# Designing a nanobody against a phospholipid transport protein

The target is a phospholipid transport system transporter-binding protein from Oceanospirillaceae, or possibly one domain of it. The binding site lies toward its C-terminal end, mostly on helices and loops that mix acidic and nonpolar residues.

Target sequence: MSAPSLSVDKTGDIQVAGDLTLHTVASLIKPGHEAIAQAQGQVVVDLAAVSRFSSAGVALILNWLRAAETRKVSLMIKNPPADLPAIIEVCDLDAVFEPVLSGSDLPE

Starting nanobody: QVQLQESGGGLVQPGGSLRLSCAASGTTISNRAMGWYRQAPGKERELVASILSSGSPYYAESVEGRFTISRDNVKNTLYLQMNSLKPEDTAMYYCRDFRSDSWGQGTQVTVSS

Predicted complex (target, then binder):
Amino acid sequence: MSAPSLSVDKTGDIQVAGDLTLHTVASLIKPGHEAIAQAQGQVVVDLAAVSRFSSAGVALILNWLRAAETRKVSLMIKNPPADLPAIIEVCDLDAVFEPVLSGSDLPE
Amino acid sequence: QVQLQESGGGLVQPGGSLRLSCAASGTTISNRAMGWYRQAPGKERELVASILSSGSPYYAESVEGRFTISRDNVKNTLYLQMNSLKPEDTAMYYCRDFRSDSWGQGTQVTVSS
């Protein structure tokens, strides 16, 4: 089990690493909210370094998405774990994740 | 039971094109979320492209702009159009139905001069 971590790079993007499971995701809630609060209109969550991903990871992302919506910040996901599409399908969350995975929430 | 059968792989030169097909039985694939994965020798299976129930596609960075995922609801078939193929695209390609977690047997794509 790999401890999860979150860092914000110089572009303001959120870098997530480690295991995103029921036992680990709670520690990332507040750091994610803080990063979203500092964002300037958009934030990208990069999941390339995530080791394990479960429905708890989806719940974490939904929590961050709600926080972003409250602040009028567009949240995008980069490098989703291979199982993310299957989990969102089984959980019937396609509509929620479509704008998050495919680009900007707002048309130009 | 959902059954998936891939076809369309083969040997192609760099810069060439192939269209992979994934014929489905046991369900209609209209509005189903599905994806294409690949596994190169010695590597883990990776997501290449997916299509959400809405029809919105996602592509891995390594294939974006070169590959296109689509569905043909009449033929009940998922496609992956692969253009500008590179040697690093060499792999066994699999289609997956996300809801049933069903996989095909795979089709080999080899890009070599």

All structures and binding effects described here are computed, not measured. Residues are numbered sequentially along each chain, without an antibody numbering scheme. Each trial changes the parent, meaning the best binder so far. Residues belong to the binder unless marked as the target's.

## CDR3 and CDR2 at the target's helices

Trial 1. Y59 in CDR2 has no steady contact, while F98 in CDR3 rests on target P85, A86 and E89. What does Y59T/F98Y do?

Result: The variant is expected to be a stronger binder and becomes the parent. Y98 keeps the same partners and T59 gains none, so the contacts do not explain the improvement.

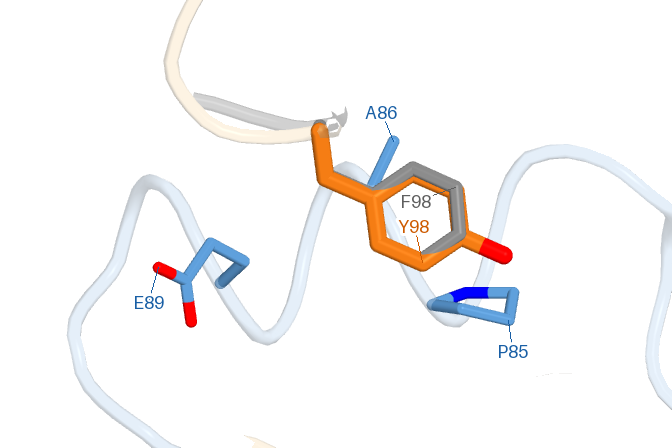
F98Y beside target P85, A86 and E89, with the old side chain gray, the new one orange and target residues blue. These views use one predicted model apiece and draw its polar contacts as dashes; the text goes by what most predictions agree on, which may be fewer bonds.

Trial 2. In CDR2, S53 hydrogen-bonds to target D94, and S56 both touches and hydrogen-bonds to target E98. How does S53N/S56T fare?

Result: A much weaker binder is expected, and no reliable pose emerges. The larger side chains may disturb these hydrogen bonds, but their effects are not separated here.

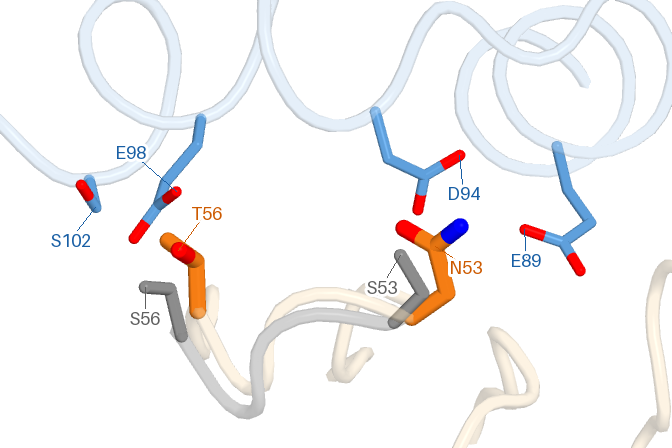
S53N/S56T laid onto the parent's pose, with target E89, D94, E98 and S102.

Trial 3. Target E98 also packs against L52 and accepts a hydrogen bond from S54, both in CDR2. What follows from L52V/S54K?

Result: This pair is expected to make a weaker binder. The nanobody sits differently, with V52 on target A86 and the K54 backbone hydrogen-bonded to target E89. Losing the hold on target E98 may be the cost.

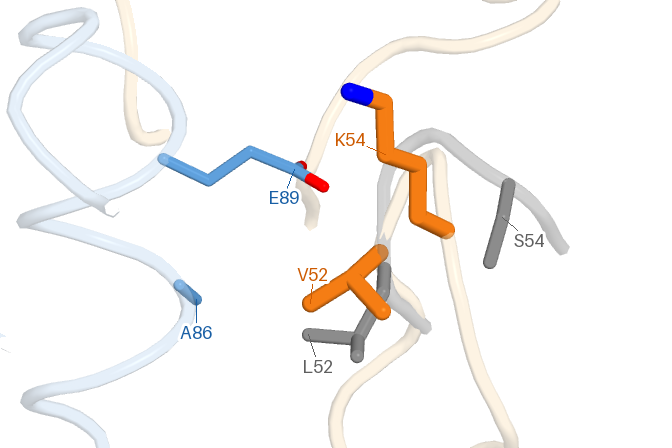
L52V/S54K with target A86 and E89, the parent laid onto the new pose.

Trial 4. What if L52, which touches target E98, becomes aromatic through L52F?

Result: A stronger binder is expected, and F52 is carried forward. The ring reaches target I88, D94, E98 and L101, suggesting that its broad nonpolar face covers this patch better than leucine does.

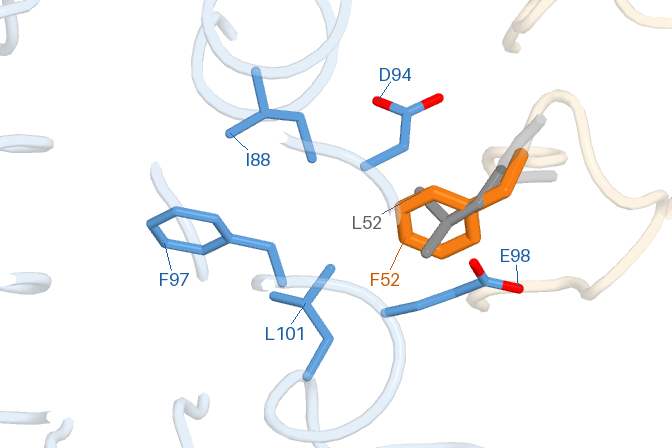
L52F among target I88, D94, F97, E98 and L101.

## The CDR3 arginines and the CDR2 patch

Trial 5. R99 in CDR3 forms salt bridges with target E89 and D92, and also packs against the former and hydrogen-bonds to its backbone. S53 bonds to target D94. What happens with S53W/R99N?

Result: The design is expected to be a far weaker binder and cannot be placed with confidence. Short, neutral asparagine cannot form salt bridges, though the bulky tryptophan could also contribute.

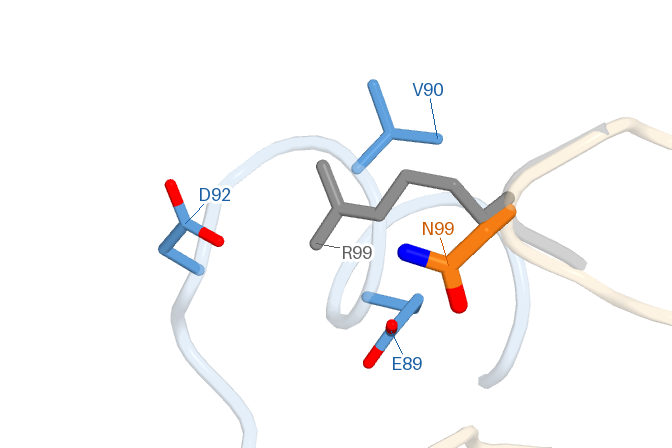
R99N laid onto the parent's pose, near target E89, V90 and D92.

Trial 6. F52 covers target I88, D94, E98 and L101, and R96 in CDR3 forms a salt bridge with target D83. What is the effect of F52R/R96N?

Result: The expectation is a much weaker binder, with no dependable pose. Placing a charge against nonpolar residues, removing the salt bridge, or both could be responsible.

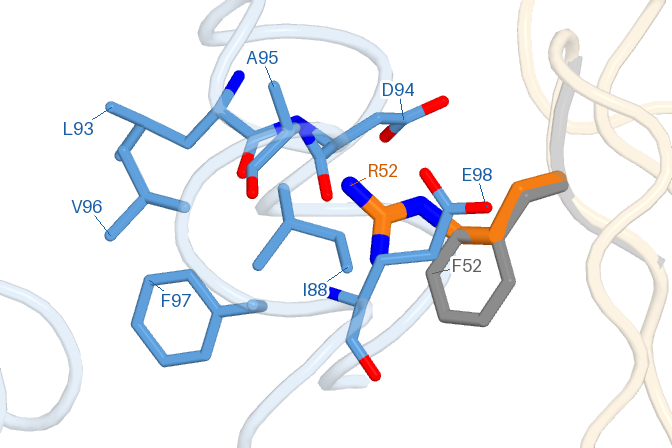
F52R on the parent's pose, with target I88, D94, F97 and E98 among the residues drawn.

Trial 7. S50 in CDR2 lies against target P85, while R99 pairs with target E89 and D92. How does S50N/R99H compare?

Result: It is expected to be a weaker binder. N50 still meets target P85, but H99 only grazes target E89. A33 also loses target E89, and S53 its bond to target D94. Histidine probably lacks the reach and charge of arginine.

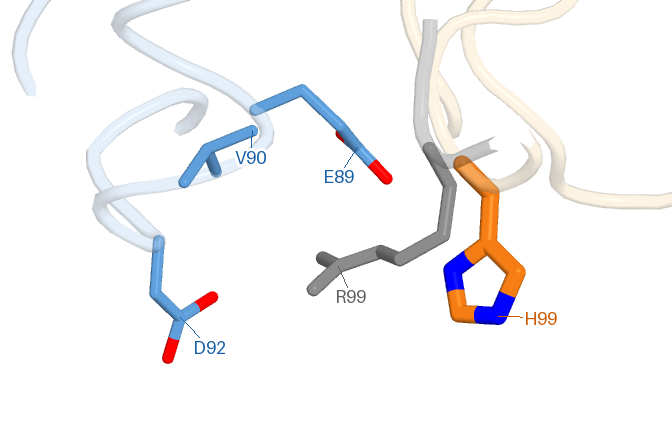
R99H beside target E89, V90 and D92.

Trial 8. What does R99W alone do at the position that pairs with target E89 and D92?

Result: A far weaker binder is expected. The pose shifts, W99 finds no lasting partner, and S50 and S53 lose target P85 and D94, respectively. Bulk apparently cannot substitute for positive charge beside these acids.

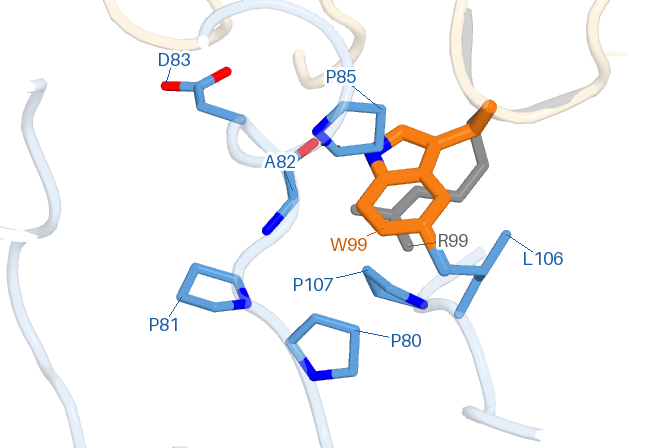
R99W with the parent laid onto the new pose, showing target P80 to D83, P85, L106 and P107.

## CDR2 and the target's C-terminal loop

Trial 9. Y58 in CDR2 touches target P80 and L101, and F52 touches target I88, D94, E98 and L101. What comes of exchanging their side chains, F52Y/Y58F?

Result: The exchange is expected to give a much weaker binder. Y52 keeps only target E98 and L101, F58 keeps only target P80, and S56 loses target E98. A hydroxyl may be unwelcome at 52, useful at 58, or both.

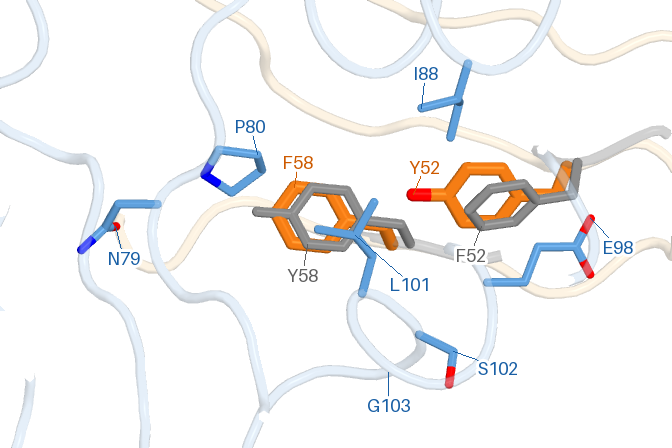
F52Y/Y58F with target N79, P80, I88, E98 and L101 to G103.

Trial 10. Neither R32 in CDR1 nor P57 in CDR2 touches the target consistently. What does R32L/P57R bring?

Result: This design is expected to be a stronger binder, and both changes enter the parent. L32 has no steady partner, but backbone-to-backbone hydrogen bonds now join R57 to target D105 and T59 to target G103, which Y58 also touches. Packing is lost between S50 and target P85, F52 and target D94, and S56 and target E98. Proline has no backbone NH and restricts the chain, so replacing it may permit the pairing, although neither change is tested alone.

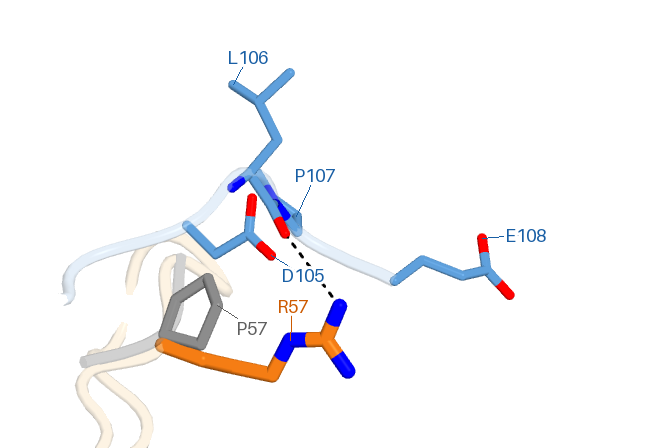
P57R alongside target D105, L106, P107 and E108.

Trial 11. F52 now rests on target E98 and L101. How does F52M fare?

Result: Methionine is expected to make a weaker binder. The pose changes, bringing M52 to target P85, A86 and E89. A flexible chain may hold the original patch less well than a rigid ring.

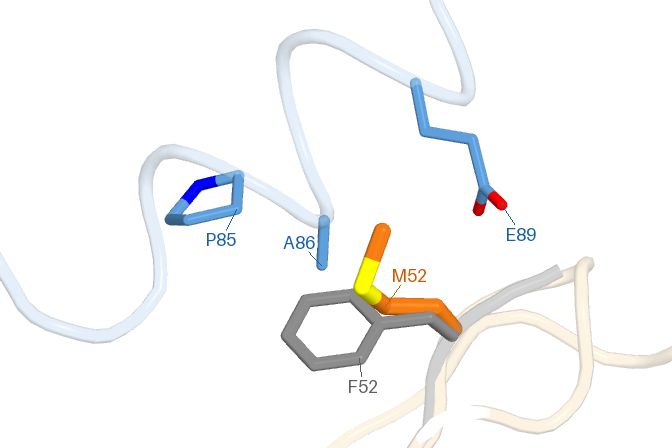
F52M with target P85, A86 and E89, the parent laid onto the new pose.

Trial 12. S53 still hydrogen-bonds to target D94. What does S53N do by itself?

Result: Predicted binding is about the same, and the parent stays. N53 merely brushes target E89, D94 and E98, so the serine's bond seems dispensable. This points toward S56T or the combination in trial 2, though that parent is different.

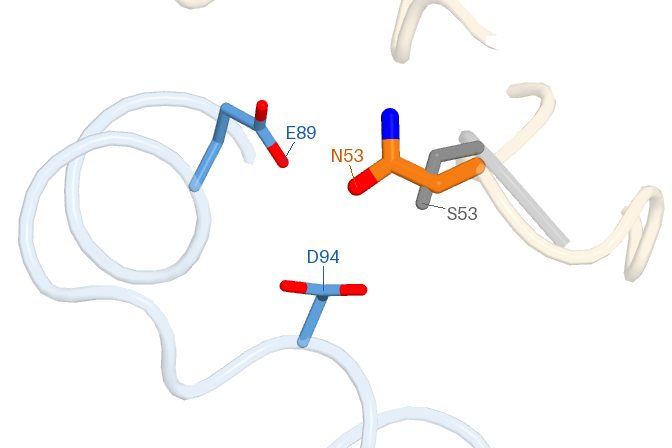
S53N near target E89 and D94.

## Across the CDR2 and CDR3 contacts

Trial 13. S56 now only skims target E98, D105 and P107, while Y98 lies on target P85, A86 and E89. What follows from S56K/Y98R?

Result: A much weaker binder is expected, without a trustworthy pose. Adding positive charge is apparently not enough, even on an acidic target.

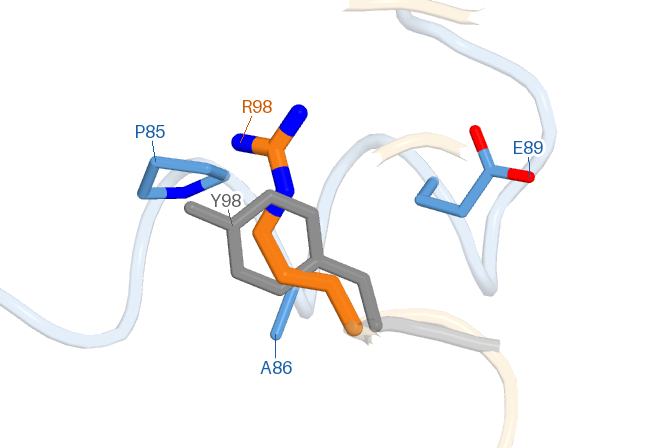
Y98R laid onto the parent's pose, beside target P85, A86 and E89.

Trial 14. R57 pairs with the backbone of target D105, and R99 engages target E89 and D92. How does R57T/R99K compare?

Result: The variant is expected to be a weaker binder. K99 keeps the packing and salt bridge with target E89, but loses the backbone bond and target D92. T57 just grazes target S102, and Y58 and T59 release target G103. Losses at either site could explain the drop.

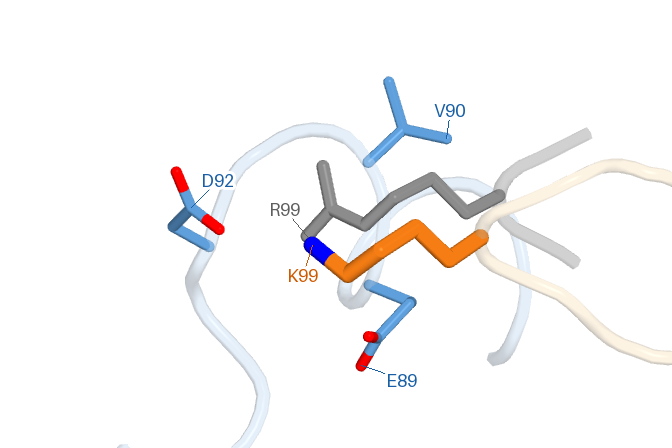
R99K with target E89, V90 and D92.

Trial 15. The T59 backbone hydrogen-bonds to that of target G103. What happens with T59D?

Result: A weaker binder is expected. D59 makes no stable contact, Y58 loses target S102 and G103, and L47 loses target A82. A negative charge near an acidic loop may unsettle the pairing.

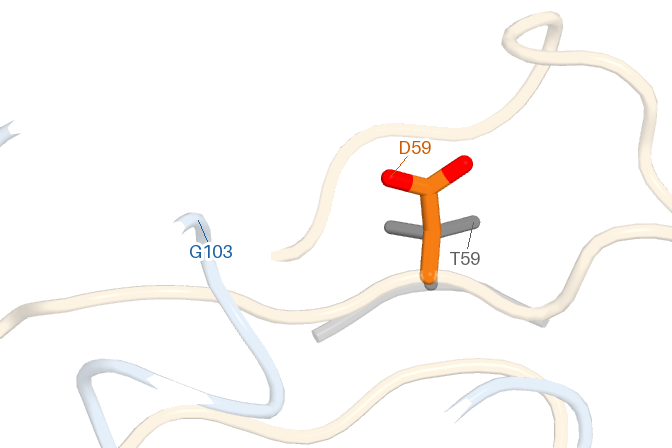
T59D beside target G103.

Trial 16. What if S53G removes the side chain that bonds to target D94?

Result: The design is expected to bind about as well as the parent, which is retained. G53 hardly meets target D94, and L47 loses target A82. Again, the serine's bond appears to add little.

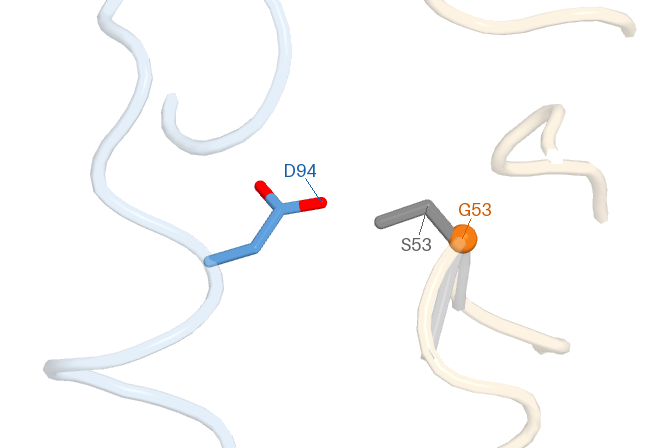
S53G beside target D94.

Trial 17. What is the effect of F52A, which removes the ring lying on target E98 and L101?

Result: The expectation is a far weaker binder, and its placement is uncertain. Alanine is probably too small to cover the patch.

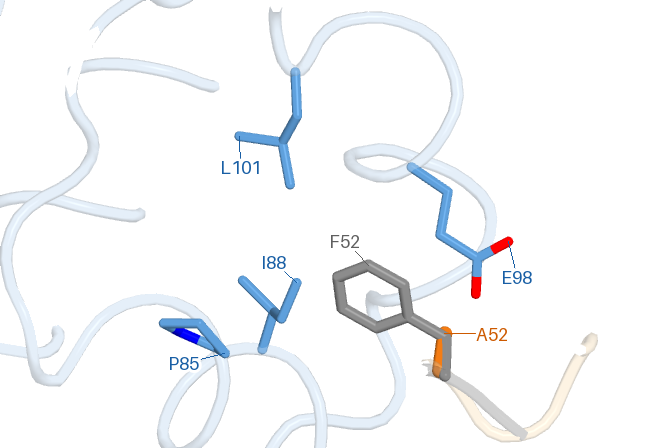
F52A laid onto the parent's pose, with target P85, I88, E98 and L101.

Trial 18. S56 has only glancing contact with target E98, D105 and P107. How does S56A fare?

Result: Expected binding is essentially unchanged, so the parent stands. A56 packs against target E98, suggesting that the hydroxyl is unnecessary in this parent.

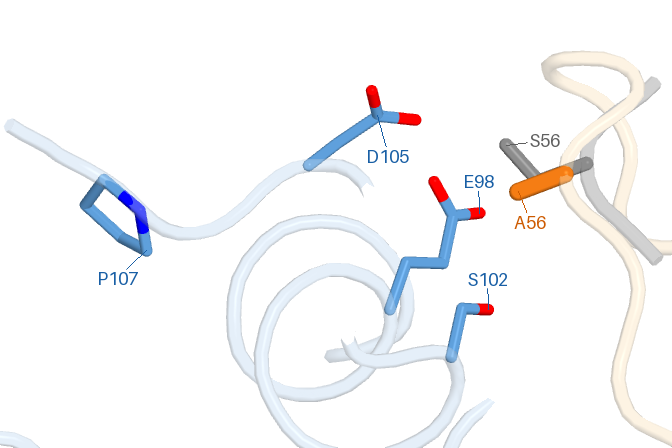
S56A among target E98, S102, D105 and P107.

Trial 19. Y98 covers target P85, A86 and E89. What does Y98R do alone?

Result: It is expected to give a much weaker binder, with no convincing pose. This change could account for trial 13 by itself. The target's proline and alanine probably suit an aromatic ring better than a flexible, charged chain.

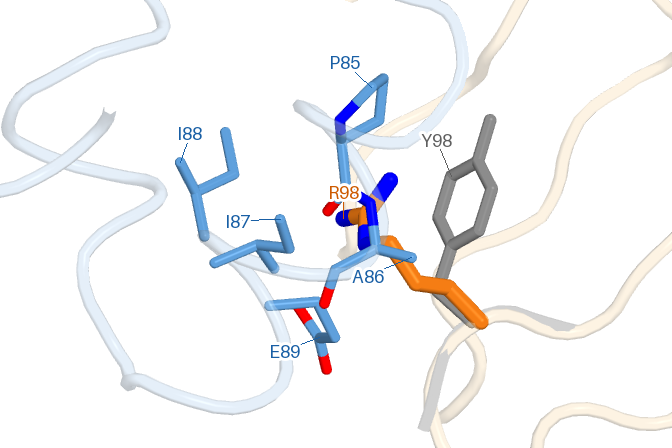
Y98R on the parent's pose, with target P85, A86 and E89.

## The whole interface

The best design comes from trial 10 and carries R32L/L52F/P57R/Y59T/F98Y. It is expected to be a much stronger binder than the starting nanobody, and its interface is predicted with confidence.

Final sequence: QVQLQESGGGLVQPGGSLRLSCAASGTTISNLAMGWYRQAPGKERELVASIFSSGSRYTAESVEGRFTISRDNVKNTLYLQMNSLKPEDTAMYYCRDYRSDSWGQGTQVTVSS

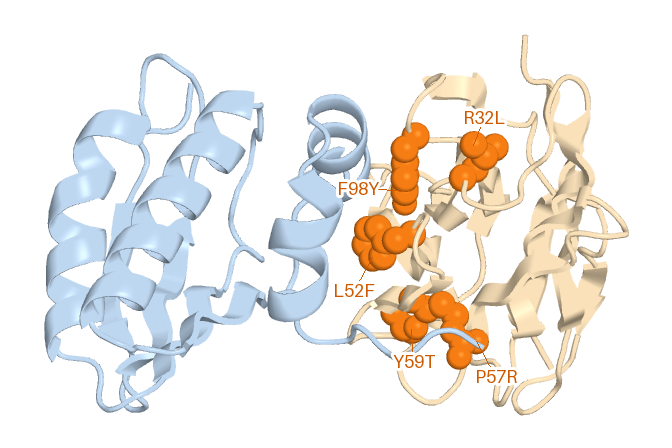
The final complex, with the target pale blue, the binder pale orange and side chains that differ from the start as orange spheres.

The predictions favor phenylalanine at binder position 52 against target E98 and L101, an aromatic ring at 98 over target P85, A86 and E89, and arginine at 99 spanning target E89 and D92. They also favor a CDR2 backbone that pairs with target G103 and D105, as it does with R57, Y58 and T59. The final design keeps R96 on target D83 and S54 on target E98, though neither is tested alone.

There is some freedom at 53, which accepts glycine or asparagine, and at 56, which accepts alanine. The predictions argue against a small or flexible side chain at 52, aspartate at 59, arginine at 98 and an uncharged residue at 99.